The target is a T2SS substrate NttA domain-containing protein from Gammaproteobacteria.

Target sequence: MKIFIRAMPLLTVMMFPYSLHAAEVSKSDWISAMTTVLPTAFCNSSQYFRQCFNVTAQECEETAASAARVCLNKNKDQIPEVLHQPQDGTHWGTVVGACAGEAYELALVKKRISNSKCDDPANWQ

Starting minibinder sequence: MTEEEKEELYAEIYEALKEKLKKKNGKDEEEIEIILSGFKEMFNKGIFKRFSSKYSFKELDKLKKE

Folding the sequences together gives this model.
């Protein structure tokens, strides 16, 4: 029985833990990616930040990119040097996204559109 | 968001990131999926729409008037 276990351990260990460890991304790669991800997510034609502000696609993307940079920089020291996915990306994406959403709304508050769709919280929770 | 809307938005984000990374270092599709996996989980939890902004619409209306 112990000889059977010794014949299997290398393959089993390589397969099982190797798959789990492949879900890592560096802080620098993650931050760089978020500078693209957040503006794209905010400014999709179906999204609150695009539909409920009197902005062009370019104005939306420029404002969202600025908000994302500010909020990534604000959290830069707390973000781990290696992110373990999906948990760390979920956590830090939520933190940075909430920060960026606040910054975006403040930056464009004078351009906010008030209508039945935009003022219904159920649409934009 | 409907599941179709989430998938369409994810695909748009995926393509935008793929284009950025192709110009920079030629990252493959598996690396992009790993980078985006946390964001995909945010969609599943419904966190994505307004990113849980802390301002009520009433508060935004007050700020707009100022």
């Amino acid at each position: 029985m112990k000889i059977f276990i010794r014949a299997m351990p290398l393959l089993t260990v390589m397969m099982f833990p190797y798959s789990l460890h492949a879900a890592e991304v560096s802080k620098s790669d993650w931050i760089s990616a978020m500078t693209t991800v957040l503006p794209t997510a905010f400014c999709n034609s179906s999204q609150y930040f695009r539909q409920c502000f009197n902005v062009t696609a370019q104005e939306c993307e420029e404002t969202a990119a600025s908000a994302a940079r500010v909020c990534l920089n604000k959290n830069k020291d707390q973000i781990p040097e290696v992110l373990h996915q999906p948990q760390d990306g979920t956590h830090w994406g939520t933190v940075v996204g909430a920060c960026a959403g606040e910054a975006y709304e403040l930056a464009l508050v004078k351009k906010r559109i008030s209508n039945s769709k935009c003022d219904d919280p159920a649409n934009w929770q | 968001m409907t599941e179709e809307e989430k998938e369409e938005l994810y695909a748009e984000i995926y393509e935008a990131l793929k284009e950025k990374l192709k110009k920079k270092n030629g990252k493959d599709e598996e690396e992009i999926e790993i980078i985006l996996s946390g964001f995909k989980e945010m969609f599943n939890k419904g966190i994505f729409k307004r990113f849980s902004s802390k301002y009520s619409f009433k508060e935004l209306d007050k700020l707009k008037k100022e």

All structures and outcomes here come from computation rather than measurement.

## Leucine 17

The first mutant changed binder leucine 17 to tyrosine, in helix 1, where the leucine rested against target Ala33. Predicted binding was essentially unchanged, and the starting design remained the running best. The tyrosine kept Ala33 and reached target Thr36, suggesting room for a ring but little benefit from one.

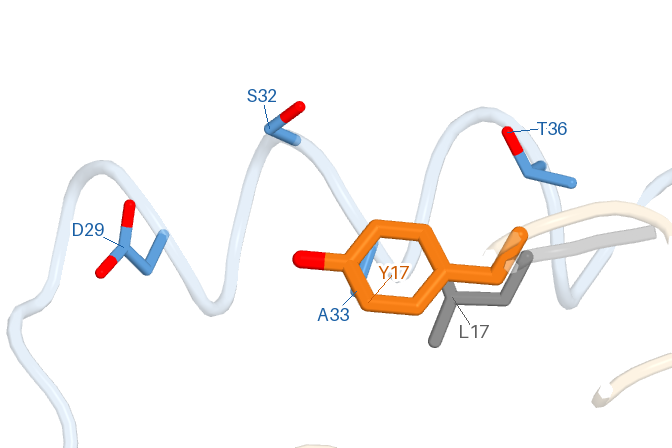
Leucine 17 to tyrosine near Ala33 and Thr36, with the old side chain gray, the new one orange and target residues blue. Each close-up shows one of several predicted models, with close polar atoms joined by dashes; a bond that most other predictions lack is treated as absent in the text.

## Positions 9, 34 and 55

This mutant combined leucine 9 to glutamine (helix 1), isoleucine 34 to tryptophan (helix 2) and tyrosine 55 to lysine (a loop). On the target, Leu9 had touched Asn44, Ile34 had met Ala23 and Gln85, and Tyr55 had contacted Leu106 and hydrogen-bonded to Glu102. The set was predicted to be tolerated but was not kept. Gln9 hydrogen-bonded to target Gln47, Trp34 preserved the isoleucine's contacts, and Lys55 lost Glu102, so gains and losses may have canceled.

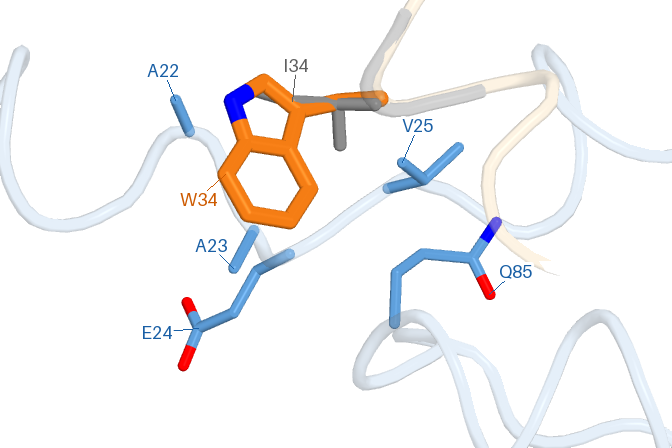
Isoleucine 34 to tryptophan, with target Ala23 and Gln85.

## Positions 13, 34 and 35

Next came isoleucine 13 to valine, isoleucine 34 to valine and isoleucine 35 to aspartate. Ile13 had lain against target Val37, Thr40 and Ala41, while the other two covered target Ala23 and Val25 and made backbone hydrogen bonds to Gln85. Computed binding fell sharply. Val13 retained only Thr40, Val34 had no lasting contact, and Asp35 left Val25 for target Tyr18. Lost nonpolar packing probably hurt, though no single mutation can be blamed.

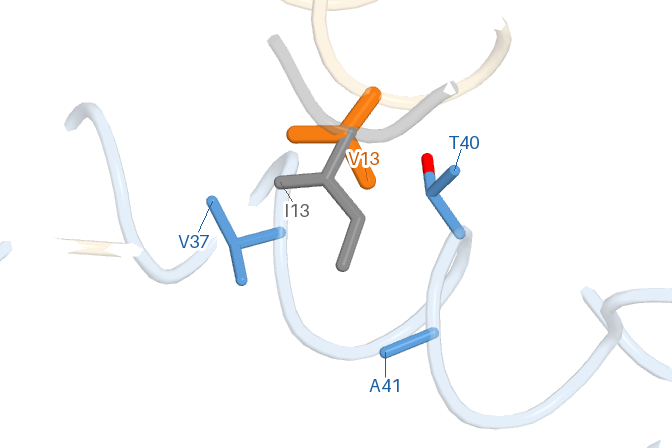
Isoleucine 13 to valine, with target Val37, Thr40 and Ala41.

## Glycine 38

In helix 2, whose Gly38 backbone hydrogen-bonded to target Thr90, the mutation was glycine 38 to alanine. The calculation had no real preference, so glycine stayed. The alanine touched target Pro86 and Gly89 but lacked the hydrogen bond, perhaps an even trade.

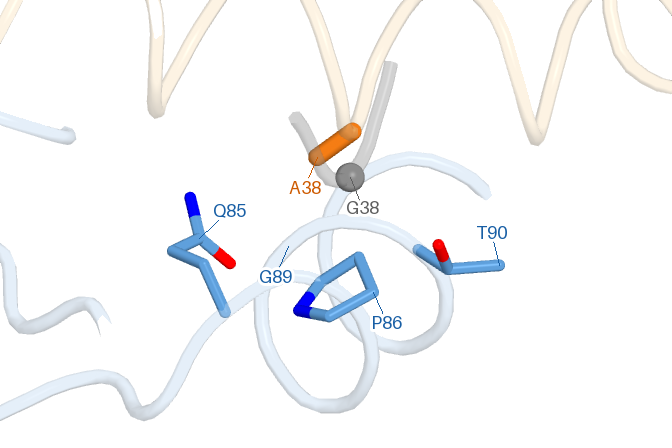
Glycine 38 to alanine, with target Pro86, Gly89 and Thr90.

## Positions 12, 37 and 66

The mutations were glutamate 12 to lysine, serine 37 to alanine and, at the C-terminus, glutamate 66 to leucine. Glu12 had touched target Thr40 and hydrogen-bonded to Asn44, Ser37 had met target Pro86, and Glu66 had grazed target Lys110. Predicted binding held steady, and nothing was carried forward. Lys12 largely withdrew, Ala37 added target Gln85, and the Leu66 backbone hydrogen-bonded to Lys110. The Asn44 bond appeared dispensable in this combination.

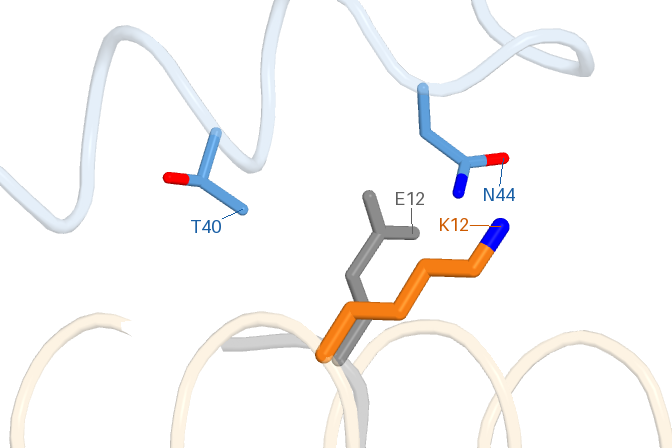
Glutamate 12 to lysine, with target Thr40 and Asn44.

## Leucine 63

Leucine 63 to serine altered a helix 3 residue that only brushed target Leu106, Val109 and Lys110. The mutant was disfavored by the calculation. Serine made no persistent contact, and binder Arg50 lost its salt bridge to target Glu105. The leucine's faint contacts hardly explain this, but it may have helped hold helix 3 in position.

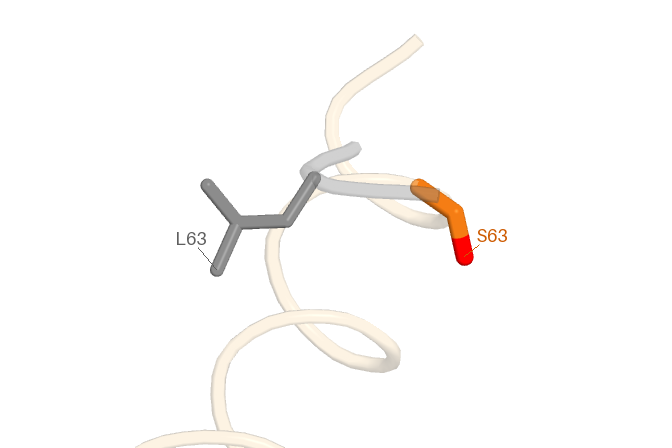
Leucine 63 to serine, with the old binder overlaid on the new pose and no target residue near enough to draw.

## Glutamate 41

Glutamate 41 to leucine replaced a helix 2 residue lying against target Thr90. Computed binding barely moved, and the running best stood. Leucine kept Thr90 and added target Pro86, so extra nonpolar contact alone seemed to offer little here.

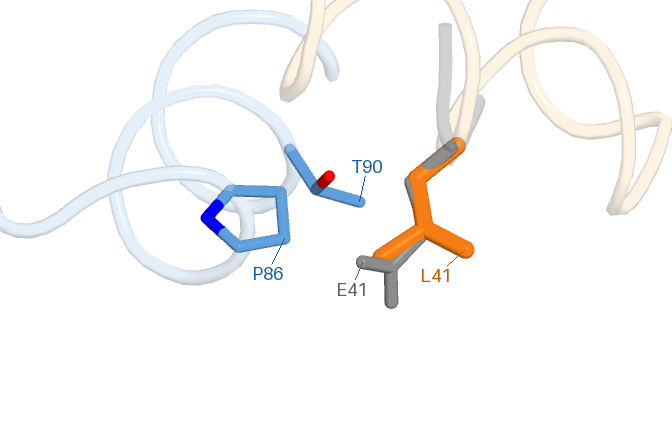
Glutamate 41 to leucine, with target Pro86 and Thr90.

## Positions 17, 51 and 63

Leucine 17 to tyrosine returned alongside phenylalanine 51 to valine and leucine 63 to glutamate. The leucines had the contacts already described, and Phe51, in the loop after helix 2, had packed against target Leu38, Phe42 and Gly97. This combination was expected to reduce affinity greatly. Tyr17 again reached target Thr36, Val51 moved to target Ala98 and Gly101, and Glu63 skimmed target Val109. Since Tyr17 alone was neutral, suspicion fell on the other two, and position 63 had already proved sensitive.

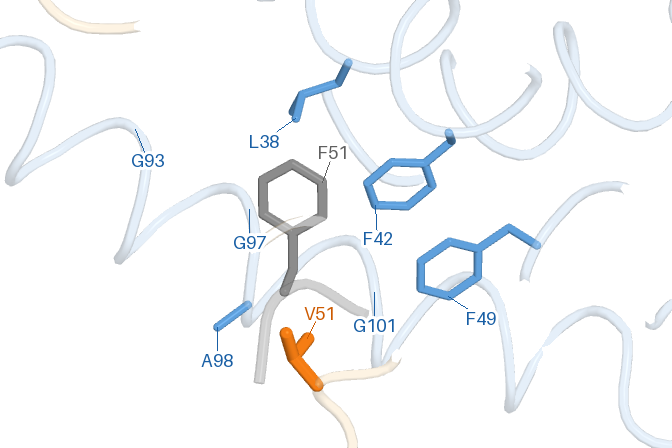
Phenylalanine 51 to valine, with target Leu38, Phe42, Gly97, Ala98 and Gly101.

## Glutamate 41 again

The residue beside target Thr90 was next changed from glutamate 41 to asparagine. Predicted binding was stronger, and this mutant became the running best. Asparagine kept the packing and added a hydrogen bond to Thr90. Neither glutamate nor leucine had made that bond, which suggests that a short, neutral amide suited the threonine.

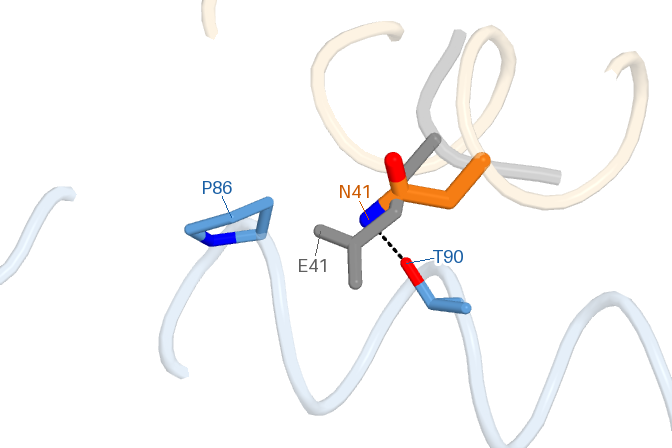
Glutamate 41 to asparagine, with target Pro86 and Thr90.

## Positions 16, 47 and 51

On the Asn41 background came alanine 16 to leucine in helix 1, plus isoleucine 47 to valine and phenylalanine 51 to proline in the loop. Ala16 had scarcely reached target Thr40, Ile47 had no stable contact, and Phe51 lay on target Phe42 and Gly97. The calculation favored the trio, which joined the running best. The binder shifted, placing Leu16 on target Thr36 and Thr40, Val47 on Gly93, and Pro51 on Ala98. Added helix packing or a stiffer loop may have helped, but the credit cannot be divided. Evidently the ring at 51 was not indispensable.

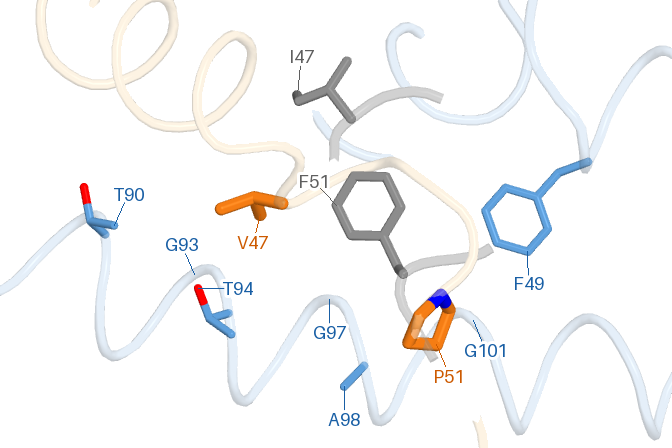
Phenylalanine 51 to proline and isoleucine 47 to valine, with target Gly93, Gly97 and Ala98.

## Leucine 17 again

Leucine 17 to arginine changed a residue now packed against target Ala33 and Val37. The mutation was predicted to be severely damaging. Arginine lay on Val37 and Thr40, while binder Ile13 lost both of those target residues. Given that tyrosine had been accommodated earlier, charge on this largely nonpolar patch was a likelier problem than size.

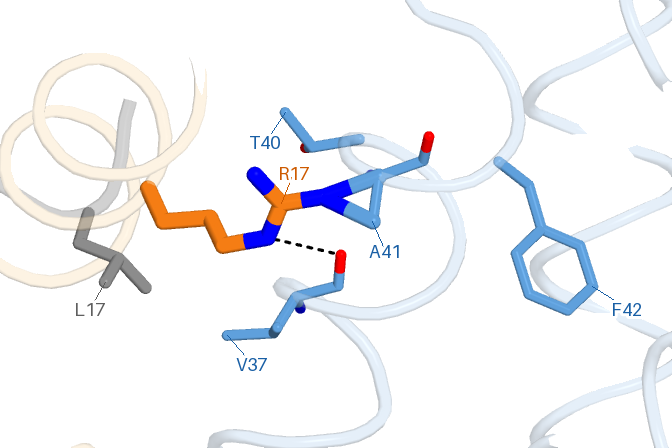
Leucine 17 to arginine near target Val37 and Thr40, with the old binder overlaid on the new pose.

## Phenylalanine 48

Phenylalanine 48 to tyrosine added a hydroxyl to a loop residue that nestled among target Met34, Leu38, Ala41 and Phe42, its backbone hydrogen-bonded to Gln47. Computed binding went down steeply. The tyrosine only grazed Ala41 and Gln47. This hydrophobic pocket probably had neither space nor a partner for the hydroxyl.

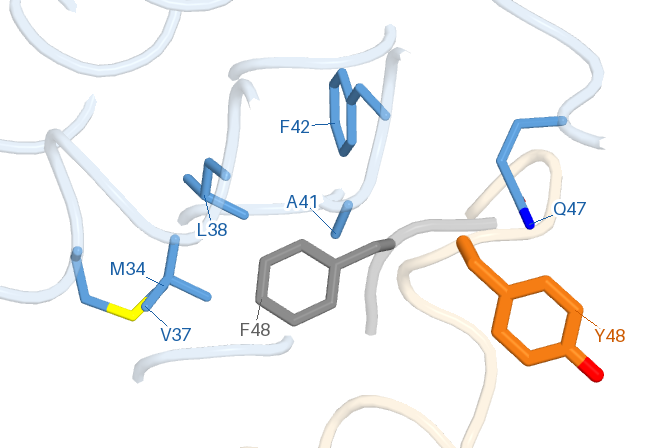
Phenylalanine 48 to tyrosine, with target Met34, Leu38, Ala41, Phe42 and Gln47.

## Positions 25, 48 and 53

This mutant carried asparagine 25 to tyrosine, phenylalanine 48 to methionine and serine 53 to asparagine. Asn25, in helix 1, had no regular partner, Phe48 occupied its pocket, and Ser53 lightly touched target Glu105. Predicted binding was much weaker. In a shifted pose, Tyr25 hydrogen-bonded to target Ser32 and Thr36, Asn53 lost contact, and Met48 kept target Phe42 and Gln47 but gave up Met34, Leu38 and Ala41. An underfilled pocket is a plausible cause, although this mutant did not isolate it.

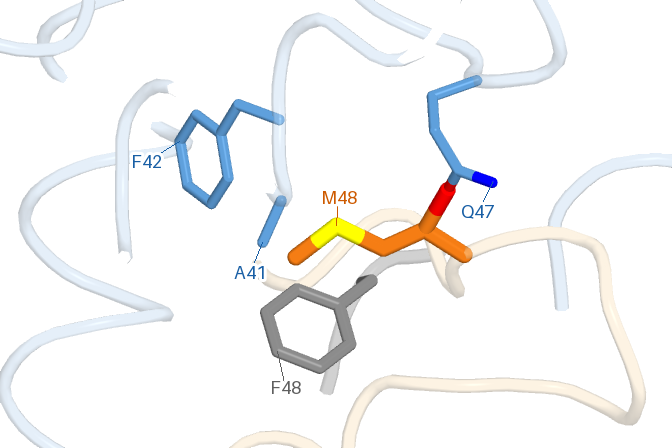
Phenylalanine 48 to methionine near target Ala41, Phe42 and Gln47, with the old binder overlaid on the new pose.

## Isoleucine 35

Isoleucine 35 to tyrosine enlarged the helix 2 residue touching target Val25. The change was predicted to be tolerated, without displacing the running best. Tyrosine extended to target Asp29 and Ala33, but binder Leu16 and Lys20 each lost a contact, possibly offsetting the gain.

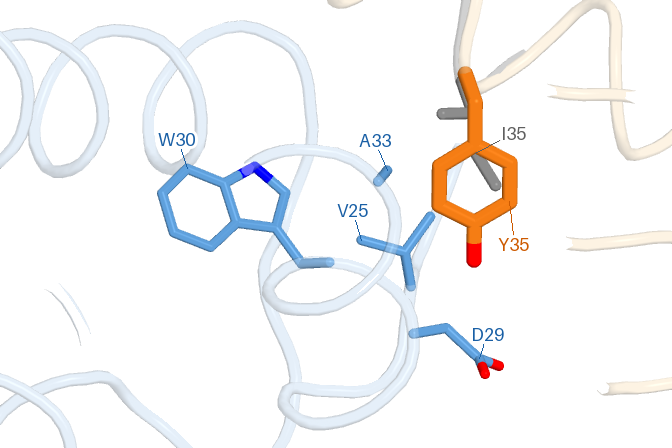
Isoleucine 35 to tyrosine, with target Val25, Asp29 and Ala33.

## Glutamate 12

In helix 1, glutamate 12 to tyrosine replaced a side chain resting on target Thr40. No appreciable effect on affinity was expected, and glutamate was retained. Tyrosine touched the same threonine, consistent with an undemanding position.

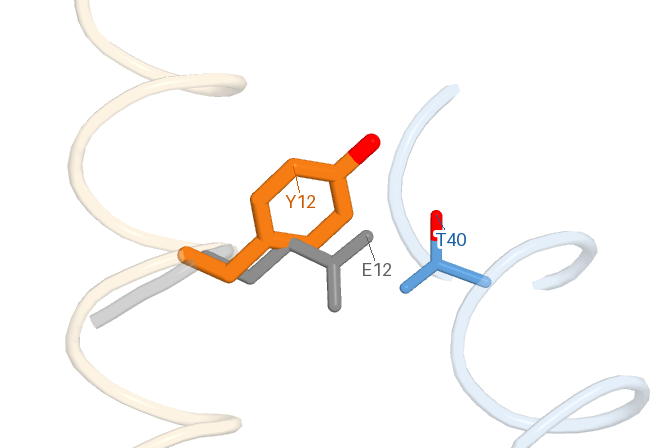
Glutamate 12 to tyrosine, with target Thr40.

## Positions 50, 64 and 66

Arginine 50 to glutamate was combined with lysine 64 to tyrosine and glutamate 66 to alanine. Arg50 had hydrogen-bonded to target Tyr48 and formed a salt bridge with Glu105. Lys64, in helix 3, had packed against target Val109 and Lys110 and hydrogen-bonded to Lys110 and Arg112, while Glu66 hardly reached the target.

The calculation strongly disfavored this mutant. Glu50 made only glancing contacts, Tyr64 kept the packing but lost both hydrogen bonds, and Ala66 had no partner. Reversing the charge beside Glu105 was probably costly, but the losses at 64 could also have contributed.

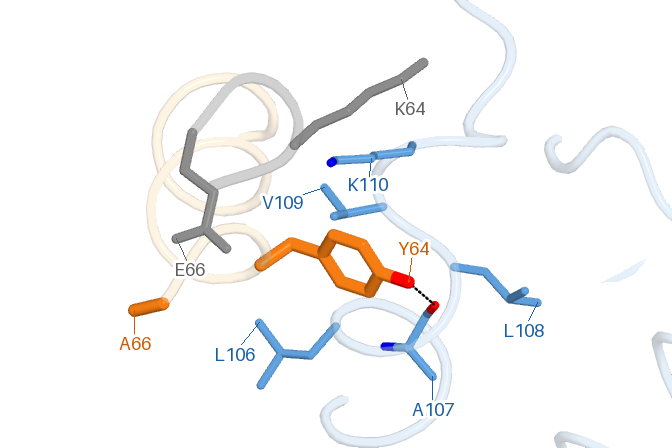
Lysine 64 to tyrosine and glutamate 66 to alanine near target Val109 and Lys110, with the old binder overlaid on the new pose.

## Phenylalanine 57

Phenylalanine 57 to tyrosine modified a helix 3 ring set among target Tyr48, Arg112, Asp119 and Pro121. Computed binding went down, and the mutant was dropped. Tyrosine kept Arg112 and Asp119 but lost Tyr48 and Pro121, suggesting that the hydroxyl pushed the ring away from its nonpolar partners.

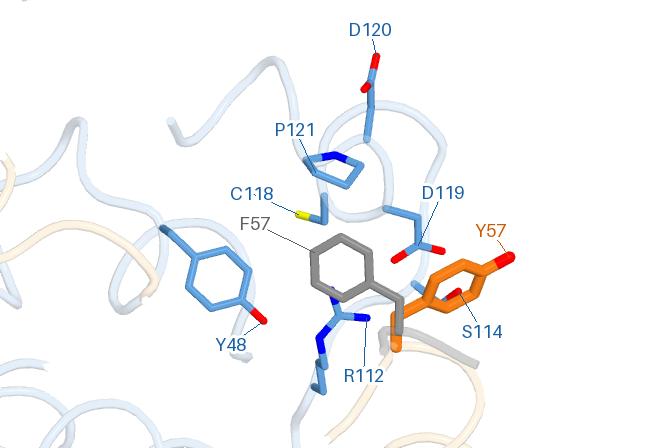
Phenylalanine 57 to tyrosine, with target Tyr48, Arg112, Asp119 and Pro121.

## The resulting design

The best design overall carried alanine 16 to leucine, glutamate 41 to asparagine, isoleucine 47 to valine and phenylalanine 51 to proline. Its interface was modelled with confidence, and its predicted binding was far stronger than the starting design's.

Final sequence: MTEEEKEELYAEIYELLKEKLKKKNGKDEEEIEIILSGFKNMFNKGVFKRPSSKYSFKELDKLKKE

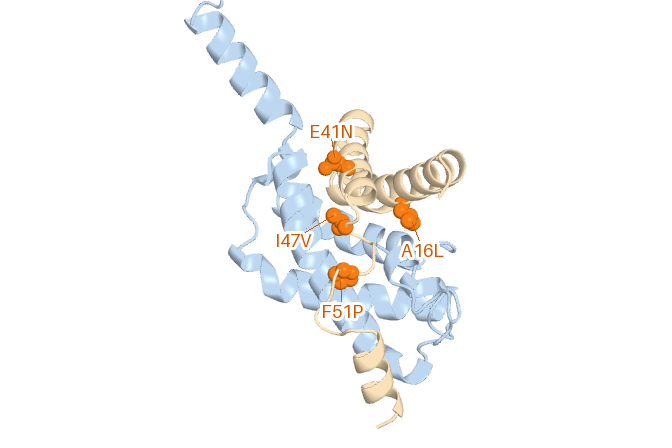
The final complex, with the target pale blue, the binder pale orange and the mutated side chains as orange spheres.

## What the target wants

The predictions favor phenylalanine at binder position 48, in the pocket formed by target Met34, Leu38, Ala41 and Phe42, and at 57, against target Tyr48 and Pro121. Even an added hydroxyl was disfavored at both. Along target Ala33 to Thr40, they favor uncharged, hydrophobic side chains at binder positions 13, 16 and 17. They also favor Asn41 as a hydrogen-bonding partner for target Thr90, and Leu63 despite its sparse contacts.

Leu16, Val47 and Pro51 were supported only as a group. Evidence for keeping Ile13, Arg50 opposite target Glu105, and Lys64 near target Lys110 and Arg112 likewise came from combined mutants. Binder positions 12 and 38 were more forgiving, and 35 accepted a ring. The calculations argue against a positive charge at 17, a small polar residue at 63 and, less certainly, acidic residues at 35 or 50.